The target is polyribonucleotide nucleotidyltransferase, or a portion of it.

Target sequence: MNQAKGARLHILGVMEQAINAPRGDISEFAPRIHTIKINPDKIKDVIGKGGSVIRALTEETGTTIEIEDDGTVKIAATDGDKAQHAIRRIEEITAEIEVGRIYNGKVTRIVDFGAFVAIGGGKEGLVHISQIADKRVEKVTDYLQMGQEVPVKVLEVDRQGRVRLSIKEATEQTPSAAAPEAPAAEQGE

Starting minibinder: QNEEEMRKYFLMMIRSIQELLDELEEVIKSGDDEDDLEKLINELGYAIDFMIEDYEEYLREKEEQ

A model of the two together, with the target as the first chain:
């Protein structure tokens, strides 16, 4: 119920600007509303703590975003490119994690039994110490450090939504085994 | 050999859980950000789940001997 009020106020403000800006084509300045549907369970991920995620999305994309309790997301944008940018970002945030897929991760926390790694869209998983390298690792900090970017493969997602990752399987499963070695080496260095 | 490695692993896990509990206690005492509390509880869940799973696997391997 209260979610709709913010979008109405912003849309009215943009229409007022279009009316007061005597360019020839008002339709180019009028916001267009793009509607997508997300899993309602993912609404909190798009909003974020204290609205931090949705505010960042609005600033990053130049759009106004309203989310209804049923998962309907209304994106007010004056430009289709801006709307598509917002849609991609929301789809990233709400995407289900794919088991077997390799993500570009960033180490966010190190503990004795492994490292927590962010994989985008506000999602995080754990690389267990046994999954860091293809040899015995005694200390996580011998191989990983805070903020390090590292490819990780999703091994599983449990019933509680906990994500298990592997660095060693990501390096073993990179396209180098299937490719003639050139494309990945050229781009990934 | 295998049992010694498993004992070292479980002791490491116990120490890690103790450190997480200490951090959790500090967050509660200081009234810090609730997101820090939720994050630490989630990390404890990972640690406990790994201990359970690794213990069950140890038992299966021991039975096969």

All structures and binding changes described here are computed predictions, with none measured in the laboratory.

The mutant S16T+E43F+E53D is predicted to bind far worse than the starting design. No reliable complex emerges, so only the old contacts offer clues. The binder's Ser16 rests on the target's Phe113, its Glu43 lies against Phe116 and forms a salt bridge with Arg109, and its Glu53 pairs with Arg164. Removing one acid and shortening another may weaken both arginine pairings, but the swaps cannot be judged separately.

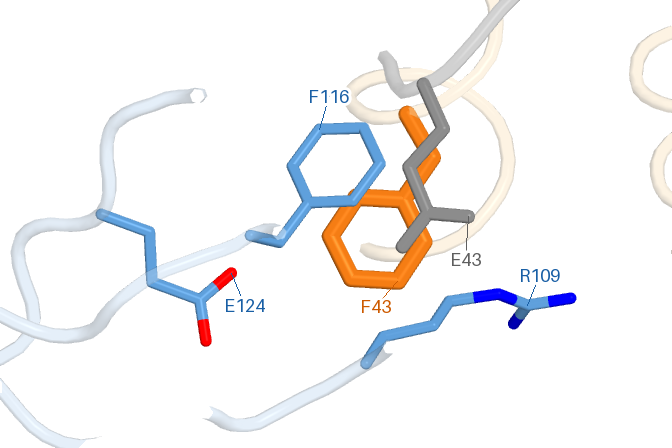
E43F beside the target's Arg109, Phe116 and Glu124, with the old side chain gray, the new one orange and target residues blue. In every panel, a dashed line is a polar contact in that particular model; the text goes by what most predictions agree on, which may be fewer bonds.

With Q1R+Y9F+Y46L, the design is predicted to bind better. In the binder's second helix, Leu46 gives up the tyrosine's hydrogen bond to the target's Val163 backbone, but keeps Phe116, Leu126 and Arg162 as neighbors and adds Gly125. A compact hydrophobe may sit more easily on these strands. In the first helix, Phe9 lacks the hydroxyl that bonded to the target's His128 and lies on Phe113 instead, while Arg1 makes no lasting contact. Elsewhere, the binder's Leu20 reaches the target's Arg109, Lys39 meets Glu124, and Asn42 hydrogen-bonds to the Glu124 backbone, though Met12 leaves Phe113. All three swaps carry forward in the running best.

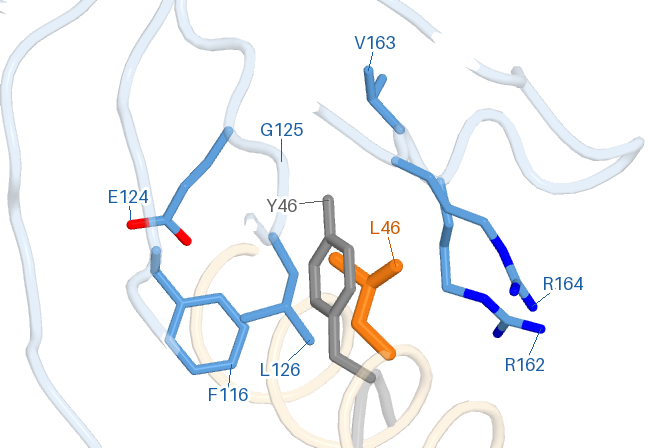
Y46L among the target's Phe116, Gly125, Leu126, Arg162 and Val163.

E38R+E43N+F50I is predicted to bind much worse than the running best, and its placement on the target is uncertain. The swaps reverse a charge that paired with the target's Lys44, neutralize the acid facing Arg109, and replace the ring lying on Leu126, His128 and Arg164 with a branched side chain. Any of these could contribute.

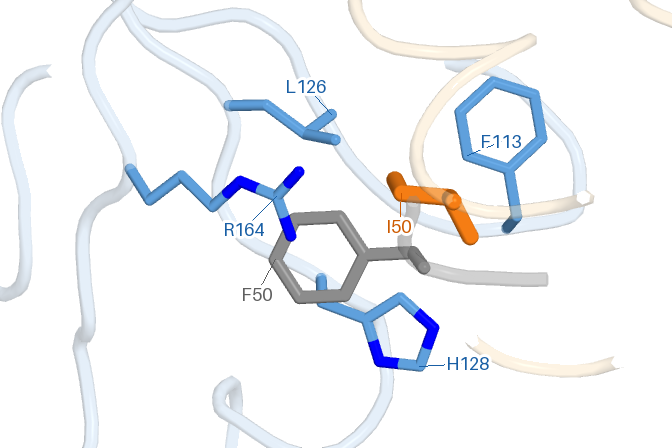
F50I with the target's Phe113, Leu126, His128 and Arg164.

The pair K39R+E43F is predicted to bind worse. The binder's Phe43 covers the same target residues as the glutamate did, Arg109, Phe116 and Glu124, shedding an unfavorable approach to Glu124 but also the salt bridge to Arg109. Arg39 forms a salt bridge with Glu124, and the binder's Ser16 gains a hydrogen bond to Asp112, while Asn42 loses its backbone bond. The gains apparently fall short of the losses in this setting.

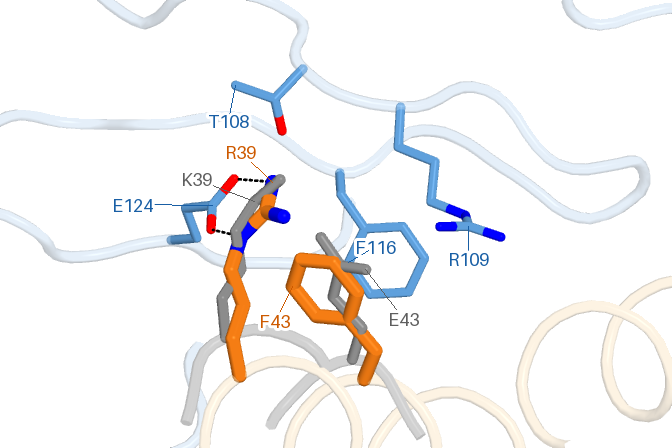
E43F and K39R near the target's Thr108, Arg109, Phe116 and Glu124.

Swapping F9L+S16L+L20F along the first helix gives a mutant predicted to bind far worse, with no dependable docking. In the running best, Phe9 touches the target's Phe113, Ser16 fits against Val111 and Phe113, and Leu20 leans on Arg109. Larger side chains at 16 and 20 may crowd the helix away from the target, although losing the ring at 9 could also matter.

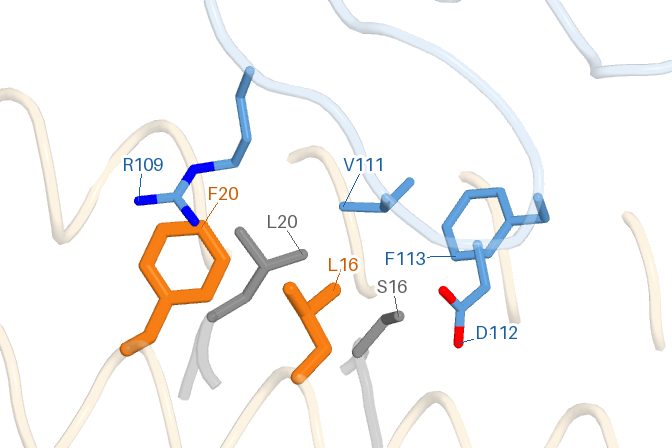
S16L and L20F facing the target's Arg109, Val111, Asp112 and Phe113.

E38Q+L46N is also predicted to bind far worse. No trustworthy complex is available to inspect. Asparagine is close to leucine in size, but its amide is a poor match for the nonpolar surface of the target's Phe116 and Leu126, where it would probably shed water with little in return. Gln38 also removes the charge that paired with the target's Lys44, so position 46 may not be the whole explanation.

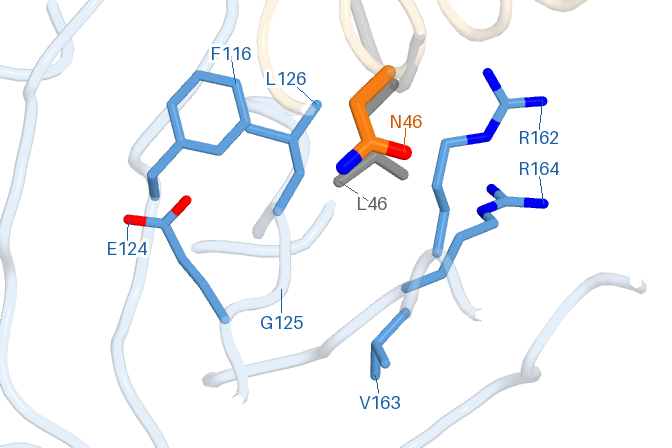
L46N beside the target's Phe116, Gly125, Leu126 and Arg162.

The combination F9V+G45A+E53Q is predicted to bind a great deal worse. The binder's Val9 no longer holds the target's Phe113, and Gln53 trades the salt bridge with Arg164 for a neutral hydrogen bond and side-chain contact. Ala45 presses against Arg162, which glycine only grazed, and Asn42 loses its bond to the Glu124 backbone. Lost aromatic contact and weaker charge pairing are both plausible causes.

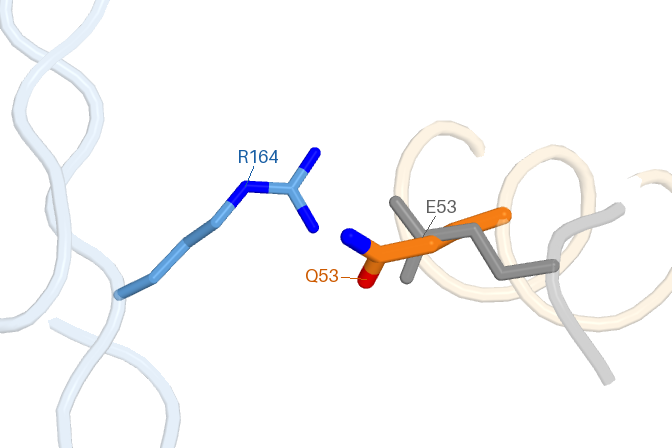
E53Q next to the target's Arg164.

For E23Y+E43W+D49M, the prediction is again much worse binding, and the binder finds no convincing position. Each swap replaces an acid with a larger, uncharged residue. Glu23 and Glu43 paired with the target's Arg109, and Asp49 with Arg162 and Arg164. Relieving nearby repulsion from the target's Glu124 and Asp158 seems poor compensation for stripping these arginines of partners, and the added bulk may hurt too.

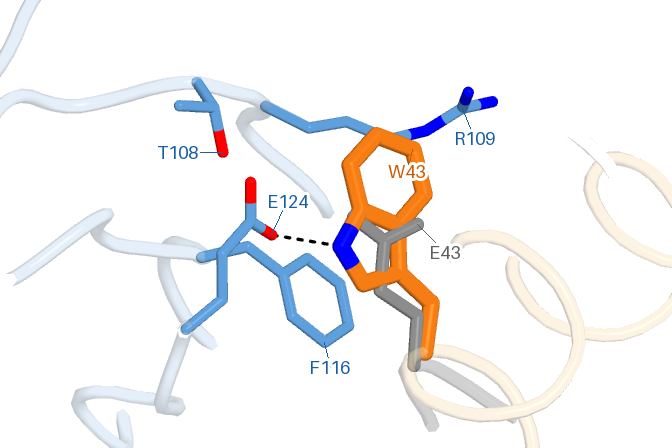
E43W with the target's Thr108, Arg109, Phe116 and Glu124.

The mutant F50A+E63A is predicted to bind far better. In the second helix, Phe50 lay across the target's Leu126, His128 and Arg164, whereas Ala50 touches Phe113. The binder's Asp54 now reaches His128, and its Phe9 gains Ile129. The large ring may have been propping the surfaces apart, so that trimming it lets other residues settle in. Position 63 has no persistent target contact before or after, making F50A the likelier cause, though it is not tested alone. Both swaps join the running best.

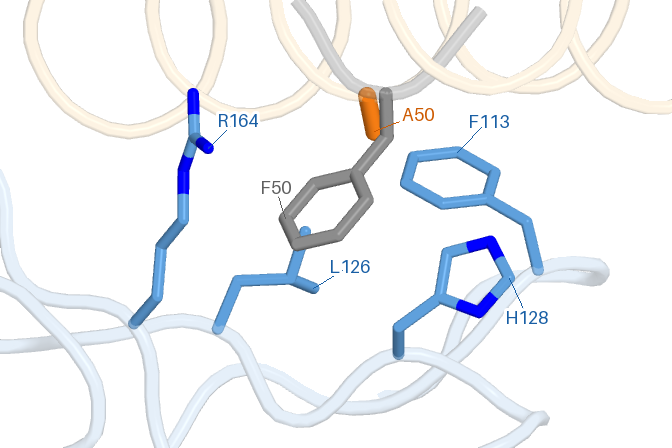
F50A among the target's Phe113, Leu126, His128 and Arg164.

M13Q+E43F is predicted to bind far worse than this new running best. Gln13, in the first helix, still touches the target's Phe113, but offers the ring a polar amide in place of methionine's nonpolar side chain. Phe43 again keeps its neighbors without the Arg109 salt bridge, and the binder's Lys39 and Asn42 both let go of Glu124. Either swap, or their combination, could account for the drop.

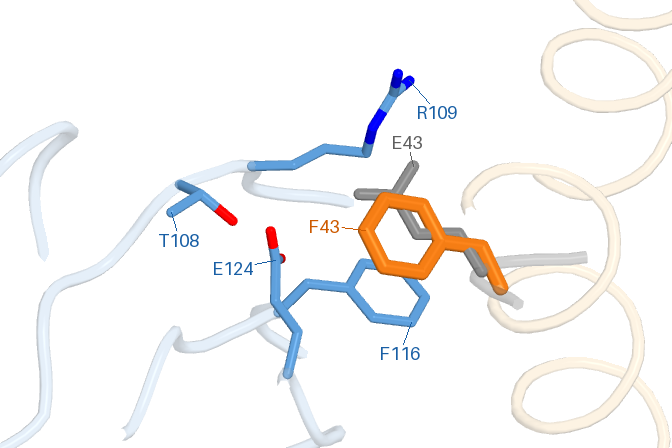
E43F against the target's Thr108, Arg109, Phe116 and Glu124.

With E38S+A50V, the binder is predicted to bind worse. Neither residue at 38 holds the target in this arrangement, which points toward position 50. Valine leaves the target's Phe113 and touches Leu126 and His128, as phenylalanine did. This fits the idea that the site prefers a very small side chain, even when a larger one finds surface to touch.

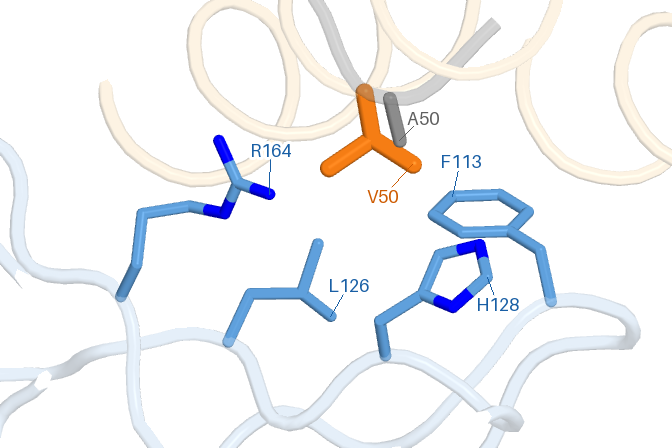
A50V with the target's Phe113, Leu126, His128 and Arg164.

K39G+L46I+E53M is likewise predicted to bind worse. Gly39 scarcely reaches the target's Glu124, with which lysine formed a salt bridge, and glycine tends to loosen a helix. Ile46 keeps Phe116, Leu126 and Arg162 but misses Gly125. Met53 touches Arg164 without pairing with its charge, and the binder's Asn42 loses its backbone bond. These losses seem to outweigh removing like charges near the target's Arg109 and Glu156.

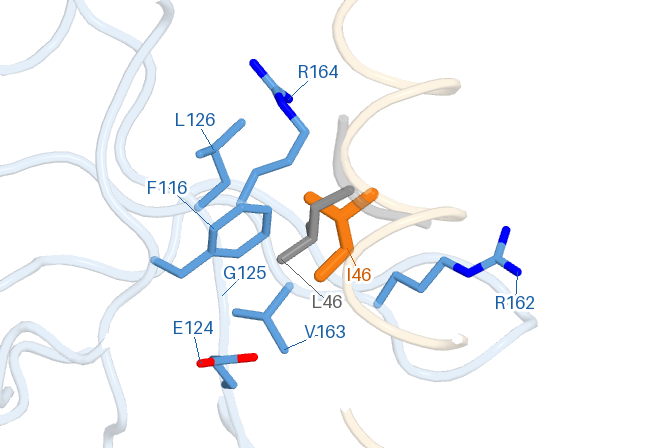
L46I beside the target's Phe116, Gly125, Leu126 and Arg162.

The mutant K39R+E43F+A47S is predicted to bind about as well as the running best, which stays unchanged. Arg39 keeps the salt bridge to the target's Glu124 and adds a hydrogen bond to Thr108, while Ser47 touches Phe113 just as alanine did. Phe43 gives up the Arg109 salt bridge, and the binder's Asp49 loses its pairing with Arg162. Glu43 is therefore replaceable in some settings. Unlike in the earlier K39R+E43F mutant, Asn42 keeps its backbone bond, which may help, but the two also differ at positions 47, 50 and 63.

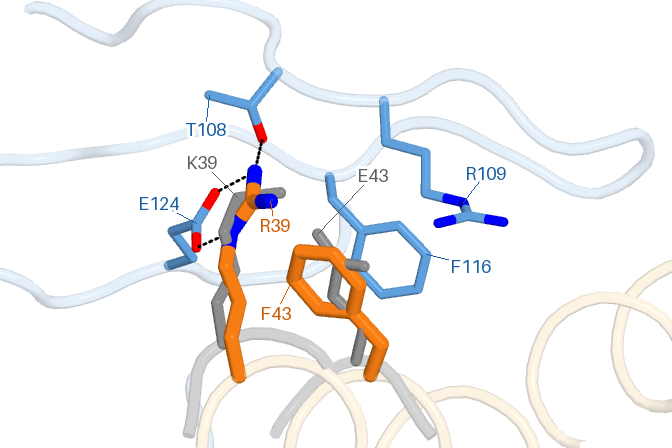
E43F and K39R with the target's Thr108, Arg109, Phe116 and Glu124.

L20N+K39Y+L40A is predicted to bind far worse, and yields no reliable binding arrangement. In the running best, Leu20 rests on the target's Arg109, Leu40 brushes it, and Lys39 pairs with Glu124. Besides removing that charge pair, the swaps take away leucines that may help hold the binder's helices together, though the contacts cannot confirm this.

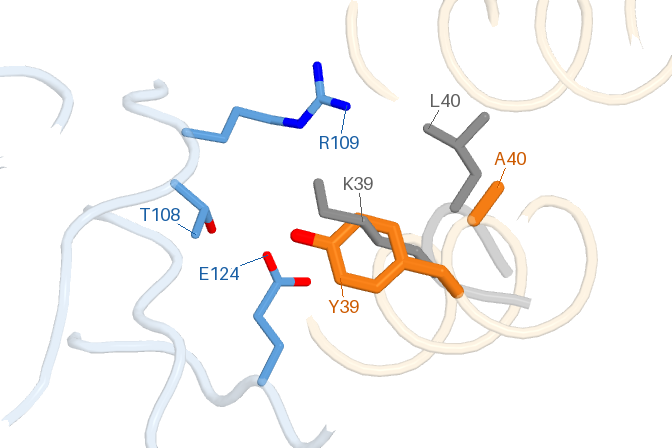
K39Y and L40A, overlaid on the earlier design's pose, near the target's Thr108, Arg109 and Glu124.

S16T+A47S leaves predicted binding essentially unchanged, and neither swap is kept. Thr16 still meets the target's Val111 and Phe113 but lacks serine's hydrogen bond to the Asp112 backbone. Ser47 stays on Phe113, while the binder's Phe9 loses Ile129 and its Glu53 moves clear of the like-charged Glu156. Both sites appear to tolerate a small, conservative change.

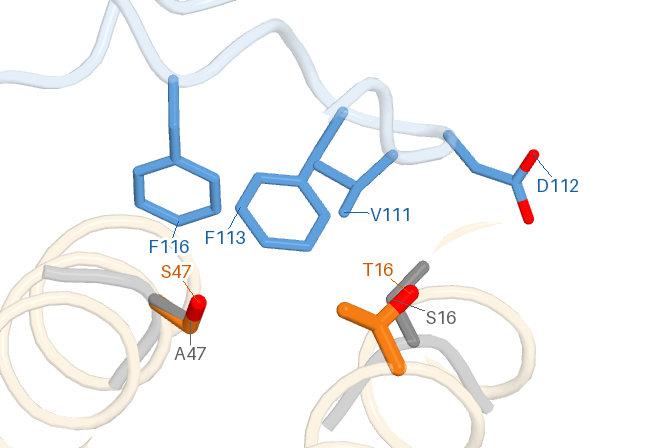
S16T and A47S near the target's Val111, Asp112, Phe113 and Phe116.

The best design overall carries Q1R+Y9F+Y46L+F50A+E63A. It has a confidently modelled interface and is predicted to bind far better than the starting design.

Final sequence: RNEEEMRKFFLMMIRSIQELLDELEEVIKSGDDEDDLEKLINELGLAIDAMIEDYEEYLREKAEQ

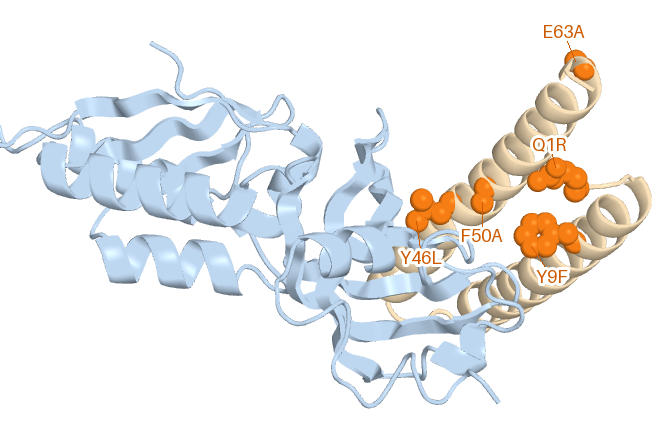
The whole final complex, with the target pale blue, the binder pale orange and side chains that differ from the start as orange spheres.

The predictions favor a binder that fits closely around the target's Phe113 and the neighboring strands. Phe9 and Met13 supply nonpolar contact with that ring, while positions 16, 47 and 50 stay small: serine or threonine at 16, alanine or serine at 47, and alanine at 50, where the case for low bulk is clearest. Leucine at 46 suits the patch formed by the target's Phe116, Gly125 and Leu126, and Leu20 supports Arg109.

Around this center, the predictions favor complementary charges. The binder's Glu23 and Glu43 face the target's Arg109, Asp49 and Glu53 serve Arg162 and Arg164, and Asp54 bonds to His128. Arg15 pairs with the target's Asp112, Asp33 with Lys49, and a basic residue at 39 with Glu124. The bond from the binder's Asn42 to the Glu124 backbone is worth preserving, since it disappears in several mutants predicted to bind worse.

The changes to avoid are added bulk at 50, large side chains at 16, polar amides at 13, 20 or 46, and removal of several arginine-facing acids at once. Phenylalanine at 43 breaks even only in one combination and never accompanies a predicted gain. Because every mutant combines swaps, these preferences are inferences, and each is less certain than the outcome of the combination behind it.